Substitutions in a helical minibinder against a predicted DNA-binding protein

The starting design is a 63-residue minibinder that lies against its target mainly through its first helix, with a small contribution from the second. The target is a predicted DNA-binding protein, possibly represented here by a single domain.

Target sequence: MNIEEIRDFCLSLQGTTESFPFDETTLVFKVMGKMYCLMNLEGEPGVSLKNTPDKVLEMREQYDCVIEAYHMNKVHWNTVMIDHPLPDAKLREWITDSYELVVSGLTRKLREELKNIKI

Starting binder sequence: HMEKEEIVKELRKIHNALMGAVIRVEEKLQEKGKLTKEAEKEIDKVVKALAEFKRAIEEYKAS

Predicted starting complex, target first:
Amino acid sequence: MNIEEIRDFCLSLQGTTESFPFDETTLVFKVMGKMYCLMNLEGEPGVSLKNTPDKVLEMREQYDCVIEAYHMNKVHWNTVMIDHPLPDAKLREWITDSYELVVSGLTRKLREELKNIKI
Amino acid sequence: HMEKEEIVKELRKIHNALMGAVIRVEEKLQEKGKLTKEAEKEIDKVVKALAEFKRAIEEYKAS
């Protein structure tokens, strides 16, 4: 997947917002104010995604494109290099996993608010 | 004795590491439900200072 396809997929997930909160080259996707995907637009092209500690390590062992997160804590985050071969369905799965993990950490009130956000 | 290009490269590494630390602070605050308006304001001050640092590095390279 390229940068535009990744952006479009993230924005298709309910309640996703995009912004540049840190610099002009790190595109951040949030759900209910919480980061779940960070995309580097220049230099070393990659997406940083959250998962459980065991899954994070498993992904690094199984996929050459998966490395330790550039900026985020390395226990819960990986960086997926998007200049390496990876099936599009696998990257969509991992983005979805990150989104769902962050949503699972929301309060009941915020999860209810999320369900009521229109398109 | 470092050449200008080596100095610029090392300063860019320092800037990148500092931005990474700021991003990790925001992530930890959001995880703990402690990302208040006050915390966001202080983080934004640091983000702005890092933007000035980056601008100074690029001005030095161009000089």

On helix 1, binder Met19, Ile23 and Glu26 gather around Phe22 in a target loop, joined by Val47 from helix 2. Binder Ile23 and Arg24 meet target His71 and Met72, Glu27 lies against target Met35, Met72 and Trp77, and Gln30 hydrogen-bonds to target Lys34 and Met35. Binder Glu26 and Glu31 form salt bridges with target Lys30 and Lys50, respectively.

All structures and binding outcomes here are computed, and none is measured. Each round makes substitutions in the best binder so far, called the parent sequence.

Round 1 tests Ile23Phe/Arg24Glu/Gln30Met, replacing helix 1 residues that together touch target Phe22, Lys34, Met35, His71 and Met72. Predicted target engagement is greatly reduced relative to the parent sequence. No reliable pose emerges. Crowding at position 23 or lost hydrogen bonds could be responsible, but the effects cannot be separated.

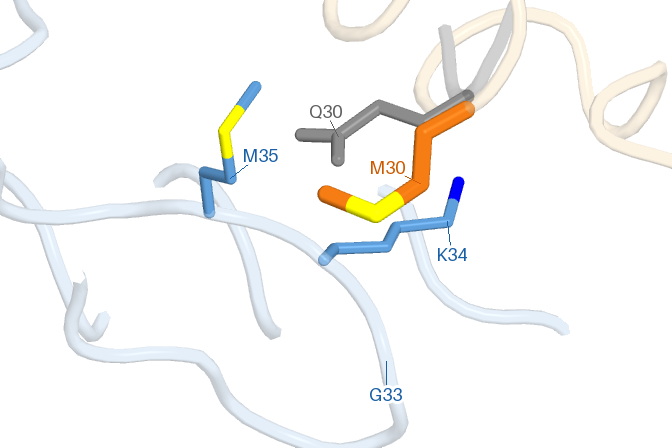
Gln30Met near target Lys34 and Met35, overlaid on the parent pose, with the old side chain gray, the new one orange and target residues blue. Dashes in these pictures mark polar contacts in a single prediction; some don't hold up in repeat predictions, and the text doesn't count them.

Round 2 introduces Val47Ser/Lys54Arg/Ala56Lys in helix 2. Of the old residues, only Val47 has a steady contact, with target Phe22. The combination is predicted to be favorable and becomes the parent sequence. The pose shifts: Ser47 stays against target Phe22, Arg54 reaches target Asp23, and Lys56 has no lasting partner. Binder His15 gains a hydrogen bond to the target Phe22 backbone and Met19 meets target Thr26, while binder Glu26, Glu27 and Gln30 give up some contacts. A better hold on the Phe22 loop may explain the gain.

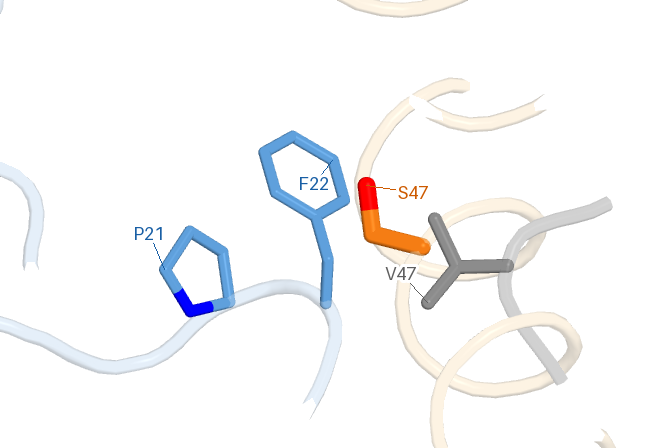
Val47Ser beside target Pro21 and Phe22.

Round 3 tests Ile23Val/Glu26Asp/Ala51Glu. Ile23 touches target Phe22, Met35 and Met72, Glu26 pairs with target Lys30, and Ala51 in helix 2 rests on target Phe22, their backbones hydrogen-bonded. Compared with the parent sequence, the set produces much looser predicted binding. The binder cannot be placed with confidence. The shorter side chains may fall short of their partners, and glutamate may not fit at position 51.

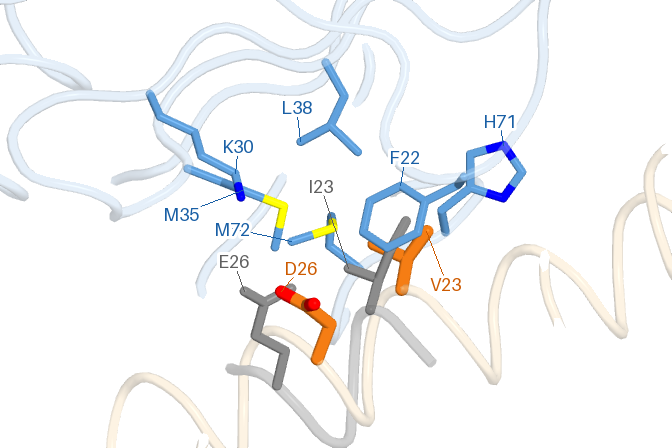
Ile23Val and Glu26Asp with target Phe22, Lys30, Met35 and Met72.

Round 4 makes Ala39Ile at a helix 2 position with no persistent target contact. In silico, this should sharply lower affinity. The pose becomes uncertain, which interface contacts do not explain. The larger, branched side chain might disturb the binder's own fold.

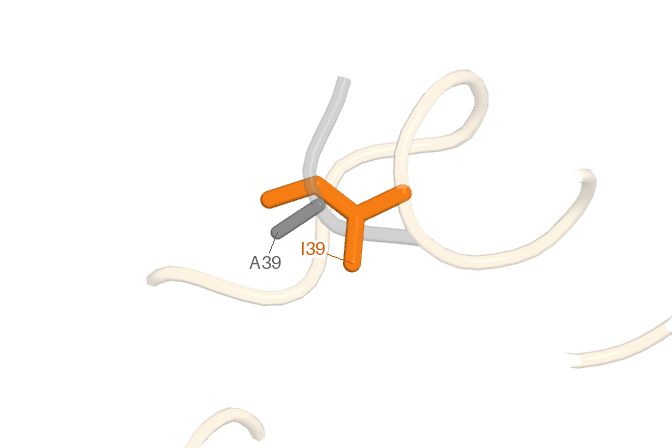
Ala39Ile, with no target residue close enough to draw.

Round 5 tests the reversion Ser47Val, where serine lies against target Phe22. The predicted outcome relative to the parent sequence is a loss. Valine still touches Phe22 and some starting contacts return, but binder His15 releases target Phe22 and Asp23, and Met19 leaves target Thr26. This isolates a benefit of serine, whose small size may let the binder settle against the loop.

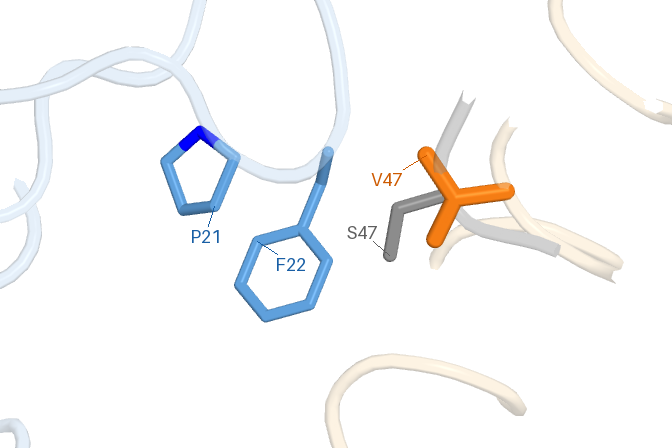
Ser47Val beside target Pro21 and Phe22.

Round 6 introduces His15Tyr/Glu27Phe in helix 1. His15 hydrogen-bonds to the target Phe22 backbone, and Glu27 to target Asn73 and Trp77. Versus the parent sequence, the variant is predicted to bind far worse. It has no dependable pose. Phenylalanine cannot keep the glutamate's hydrogen bonds, and either new ring may be too bulky.

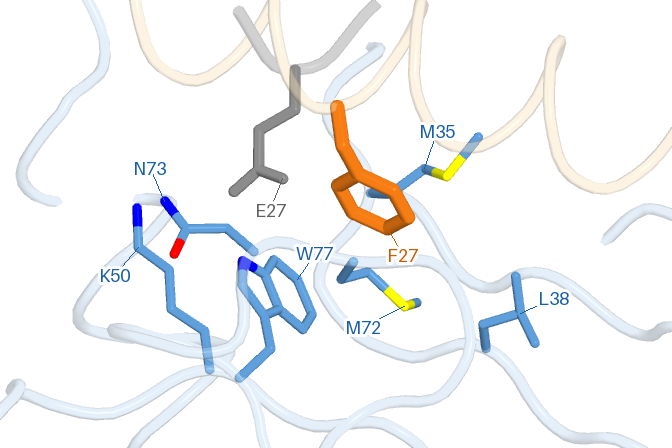
Glu27Phe among target Met35, Met72, Asn73 and Trp77.

Round 7 tests Ile23Ala/Glu26Arg/Glu27Asp, changing the residues that contact target Phe22, Met35 and Met72, pair with target Lys30, and bond to target Asn73 and Trp77. Modelled engagement is reduced relative to the parent sequence. The binder adopts a different pose, with Ala23 on target Phe20, Asp27 on target Ser19 and Arg26 unpartnered. Less hydrophobic bulk and a positive charge facing Lys30 plausibly disfavor the earlier arrangement.

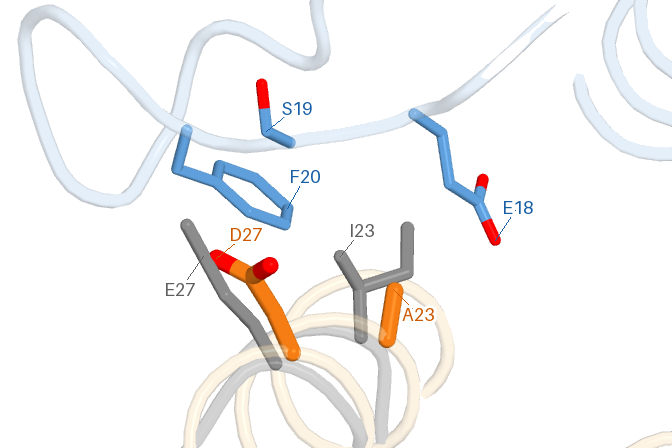
Ile23Ala and Glu27Asp near target Glu18, Ser19 and Phe20, with the parent binder overlaid on the new pose.

Round 8 makes Arg24Glu/Glu27Leu/Leu50His. Arg24 touches target Met72, Glu27 bonds to target Asn73 and Trp77, and Leu50 in helix 2 grazes target Phe22. The set is predicted to be unfavorable. Glu24 leaves the target, Leu27 nestles against target Met35, Met72 and Trp77, and His50 hydrogen-bonds to the target Phe22 backbone. Binder His15 and Ala51 lose their own bonds to that backbone, which may outweigh the gains, including a salt bridge from Arg54 to target Glu42.

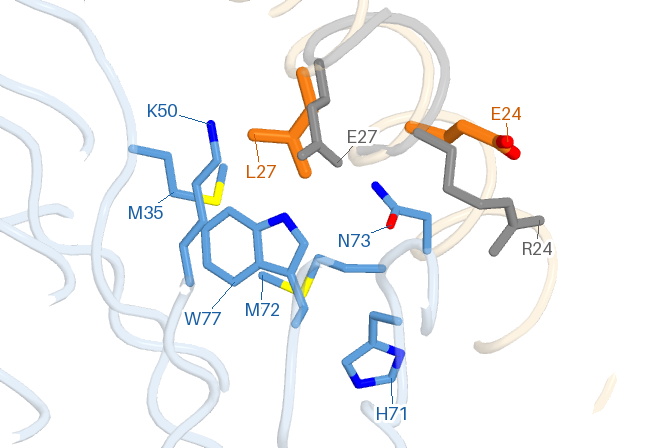
Glu27Leu and Arg24Glu with target Met35, His71, Met72 and Trp77.

Round 9 tests Gln30Glu/Leu50Phe, where Gln30 rests on target Lys34 and Leu50 skims target Phe22. The pair produces much looser predicted binding than the parent sequence. Without a reliable pose the cause is unclear, though a ring at position 50 could crowd the target loop.

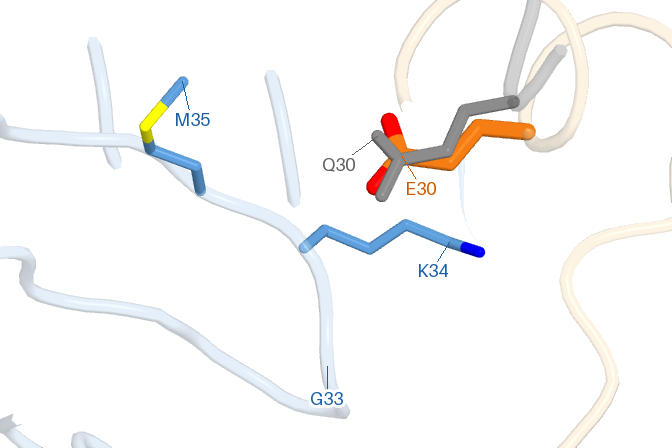
Gln30Glu beside target Gly33, Lys34 and Met35.

Round 10 introduces Glu31Thr/Ser47Asp. Glu31 in helix 1 now has no steady partner, while Ser47 contacts target Phe22. In silico, the pair should greatly lower affinity. No convincing complex forms, possibly because aspartate is costly to shield from water beside an aromatic ring.

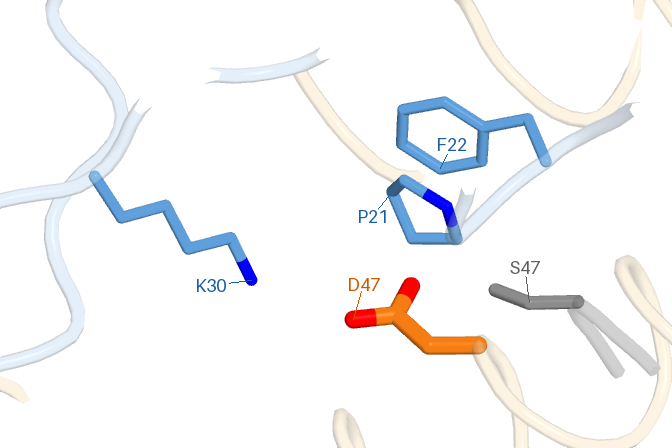
Ser47Asp with target Pro21, Phe22 and Lys30.

Round 11 makes Ala51Trp, where the binder backbone hydrogen-bonds to that of target Phe22. The predicted outcome against the parent sequence is a large loss. The binder finds no settled position, suggesting that such a close approach leaves no room for an indole ring.

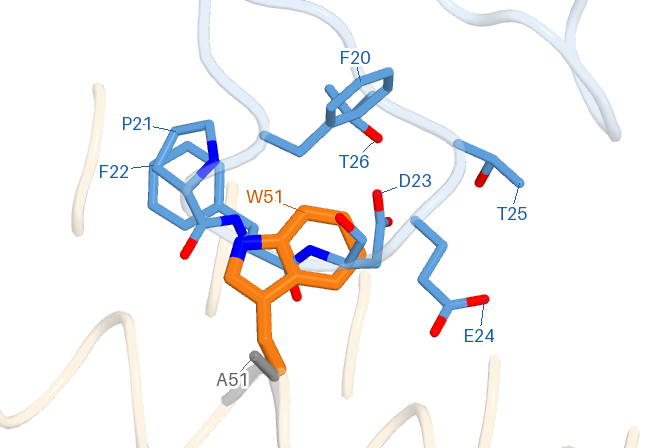
Ala51Trp overlaid on the parent pose, beside target residues Phe20 through Thr26.

Round 12 tests Ile23Thr/Glu31Asp. Ile23 contacts target Phe22, Met35 and Met72, while Glu31 makes no lasting contact. Versus the parent sequence, the variant is expected to bind worse. Thr23 keeps the methionines but loses Phe22, and Asp31 remains free, so the smaller, more polar residue at position 23 is the likelier cause.

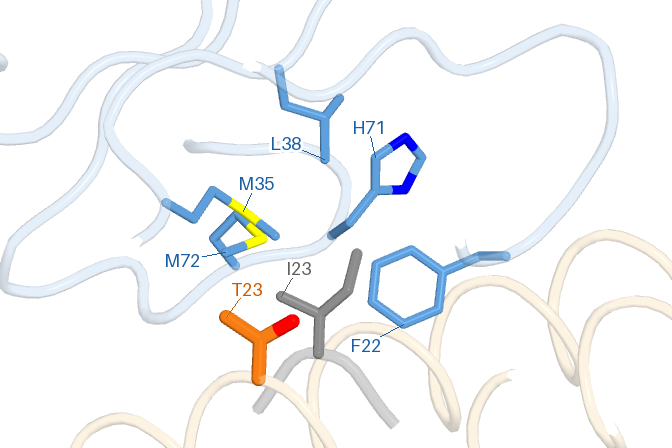
Ile23Thr among target Phe22, Met35, Leu38, His71 and Met72.

Round 13 introduces Glu27Lys/Lys48Tyr/Ala51Leu. Glu27 bonds to target Asn73 and Trp77, Lys48 in helix 2 brushes target Pro21, and Ala51 sits against target Phe22. Predicted engagement falls far below that of the parent sequence. The pose is unresolved. Bulk at position 51 is again a plausible cause, as is a positive charge near target Lys50.

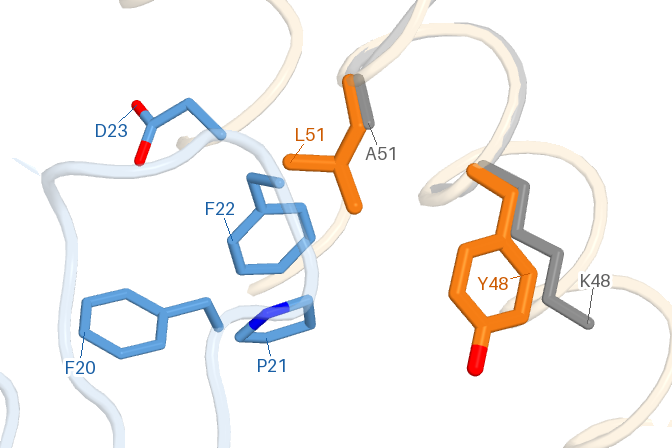
Ala51Leu and Lys48Tyr overlaid on the parent pose, near target Pro21, Phe22 and Asp23.

Round 14 tests Arg24Glu alone, replacing the arginine that lies on target Met72. It has no appreciable predicted effect, and the parent sequence is retained. Glu24 only brushes target Asn73, so the arginine's contact appears dispensable, and this substitution alone is unlikely to explain rounds 1 and 8.

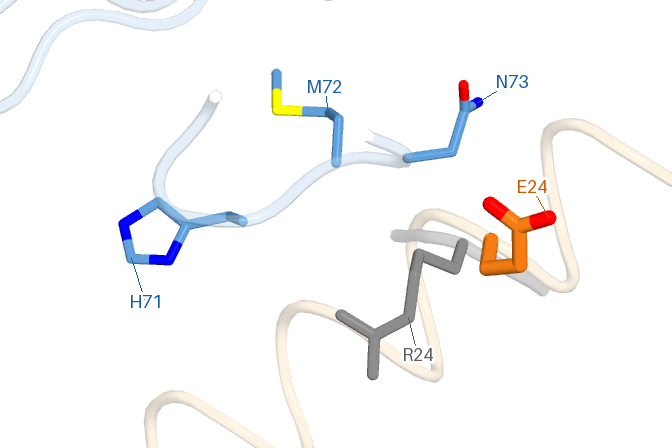
Arg24Glu beside target His71, Met72 and Asn73.

Round 15 makes Glu3Ser/Val25Ala, in the N-terminal loop and helix 1, where neither residue steadily touches the target. The pair produces tighter predicted binding than the parent sequence and is carried forward. The new residues also stay off the target, so their contacts do not explain the gain. Alanine's greater helix propensity might contribute.

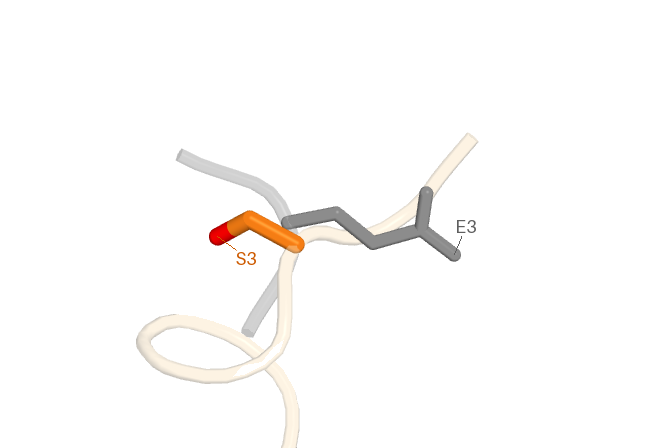
Glu3Ser, with no target residue close enough to draw.

Round 16 tests Ala51Ser, at the alanine that rests on target Phe22 and bonds to its backbone. In silico, this should lower affinity. Ser51 still touches Phe22, but the backbone hydrogen bond is gone, suggesting that even an added hydroxyl disturbs the fit.

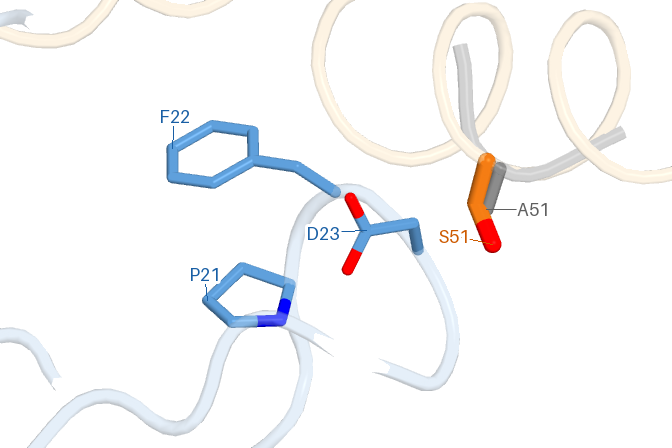
Ala51Ser beside target Pro21, Phe22 and Asp23.

Round 17 introduces Glu31Arg/Leu50Tyr, at residues in glancing contact with target Asn73 and Phe22, respectively. The computed outcome relative to the parent sequence is a large loss. No trustworthy pose is found. Every ring tried at position 50 accompanies a loss, which suggests crowding, although none is tested alone.

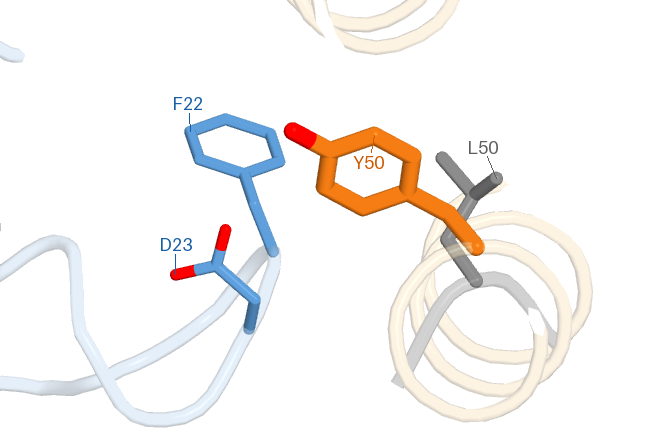
Leu50Tyr beside target Phe22 and Asp23.

Round 18 tests Glu27Leu alone. In the parent sequence, Glu27 forms a salt bridge with target Lys50 and hydrogen bonds with target Asn73 and Trp77. The variant is predicted to bind far better and becomes the parent sequence. Leu27 fits against target Met35, Met72 and Trp77. Binder Ile23 trades target Met35 for Leu38, Arg24 reaches target His71, and Gln30 bonds to the target Met35 backbone. This largely nonpolar patch apparently prefers an aliphatic side chain to a charged group that must shed water. In round 8, the accompanying substitutions, most likely Leu50His, may have masked this benefit.

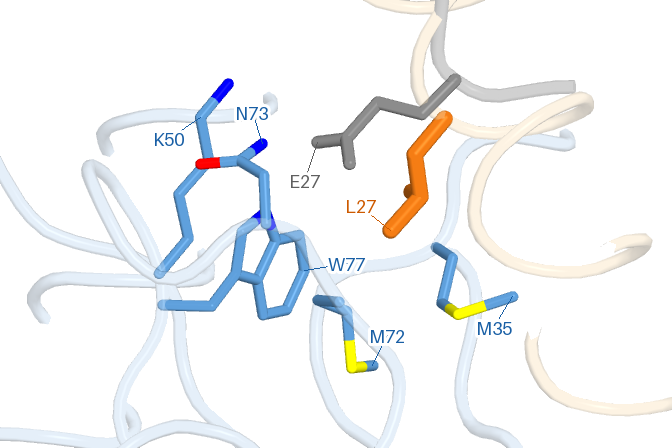
Glu27Leu among target Met35, Lys50, Met72, Asn73 and Trp77.

Round 19 makes Leu50Ile, where leucine lightly touches target Phe22. Predicted engagement is comparable to that of the parent sequence, which is retained. Ile50 meets Phe22 more fully, while binder Arg24 loses target Met72. An aliphatic residue of the same size appears to be tolerated.

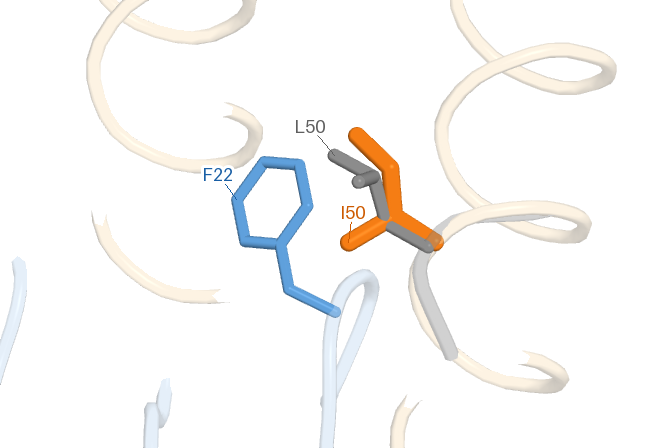
Leu50Ile beside target Phe22.

The best design overall comes from round 18 and carries Glu3Ser/Val25Ala/Glu27Leu/Val47Ser/Lys54Arg/Ala56Lys. It is predicted to bind far better than the starting design, and its interface is modelled with confidence.

Final binder sequence: HMSKEEIVKELRKIHNALMGAVIRAELKLQEKGKLTKEAEKEIDKVSKALAEFRRKIEEYKAS

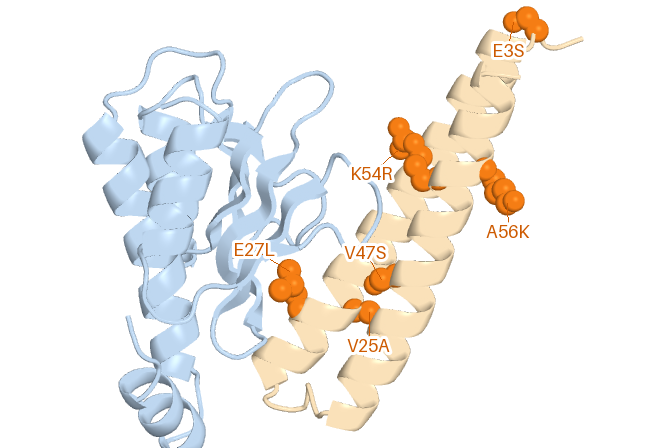
The final complex, with the target pale blue, the binder pale orange and side chains that differ from the start as orange spheres.

The predictions favor a binder that covers the target's hydrophobic surface with aliphatic side chains. Leucine at binder position 27 meets target Met35, Met72 and Trp77, isoleucine at 23 spans target Phe22, Leu38, His71 and Met72, and binder Met19 and Val22 help enclose target Phe22. Helix 2 does best with small residues against that loop, serine at 47 and alanine at 51, with Ala51 and helix 1 His15 hydrogen-bonding to the loop's backbone. At the edges, Glu26 pairs with target Lys30, Gln30 bonds to the target Met35 backbone and Arg54 lies on target Asp23, though their separate contributions are untested. Binder position 24 appears more permissive.

The predictions disfavor enlarging binder Ala51 or Ala39 and restoring valine at 47 or glutamate at 27. With less certainty, because the evidence comes from combined substitutions, they also disfavor smaller or aromatic residues at 23, replacing Glu26, phenylalanine or lysine at 27, aspartate at 47 and rings at 50.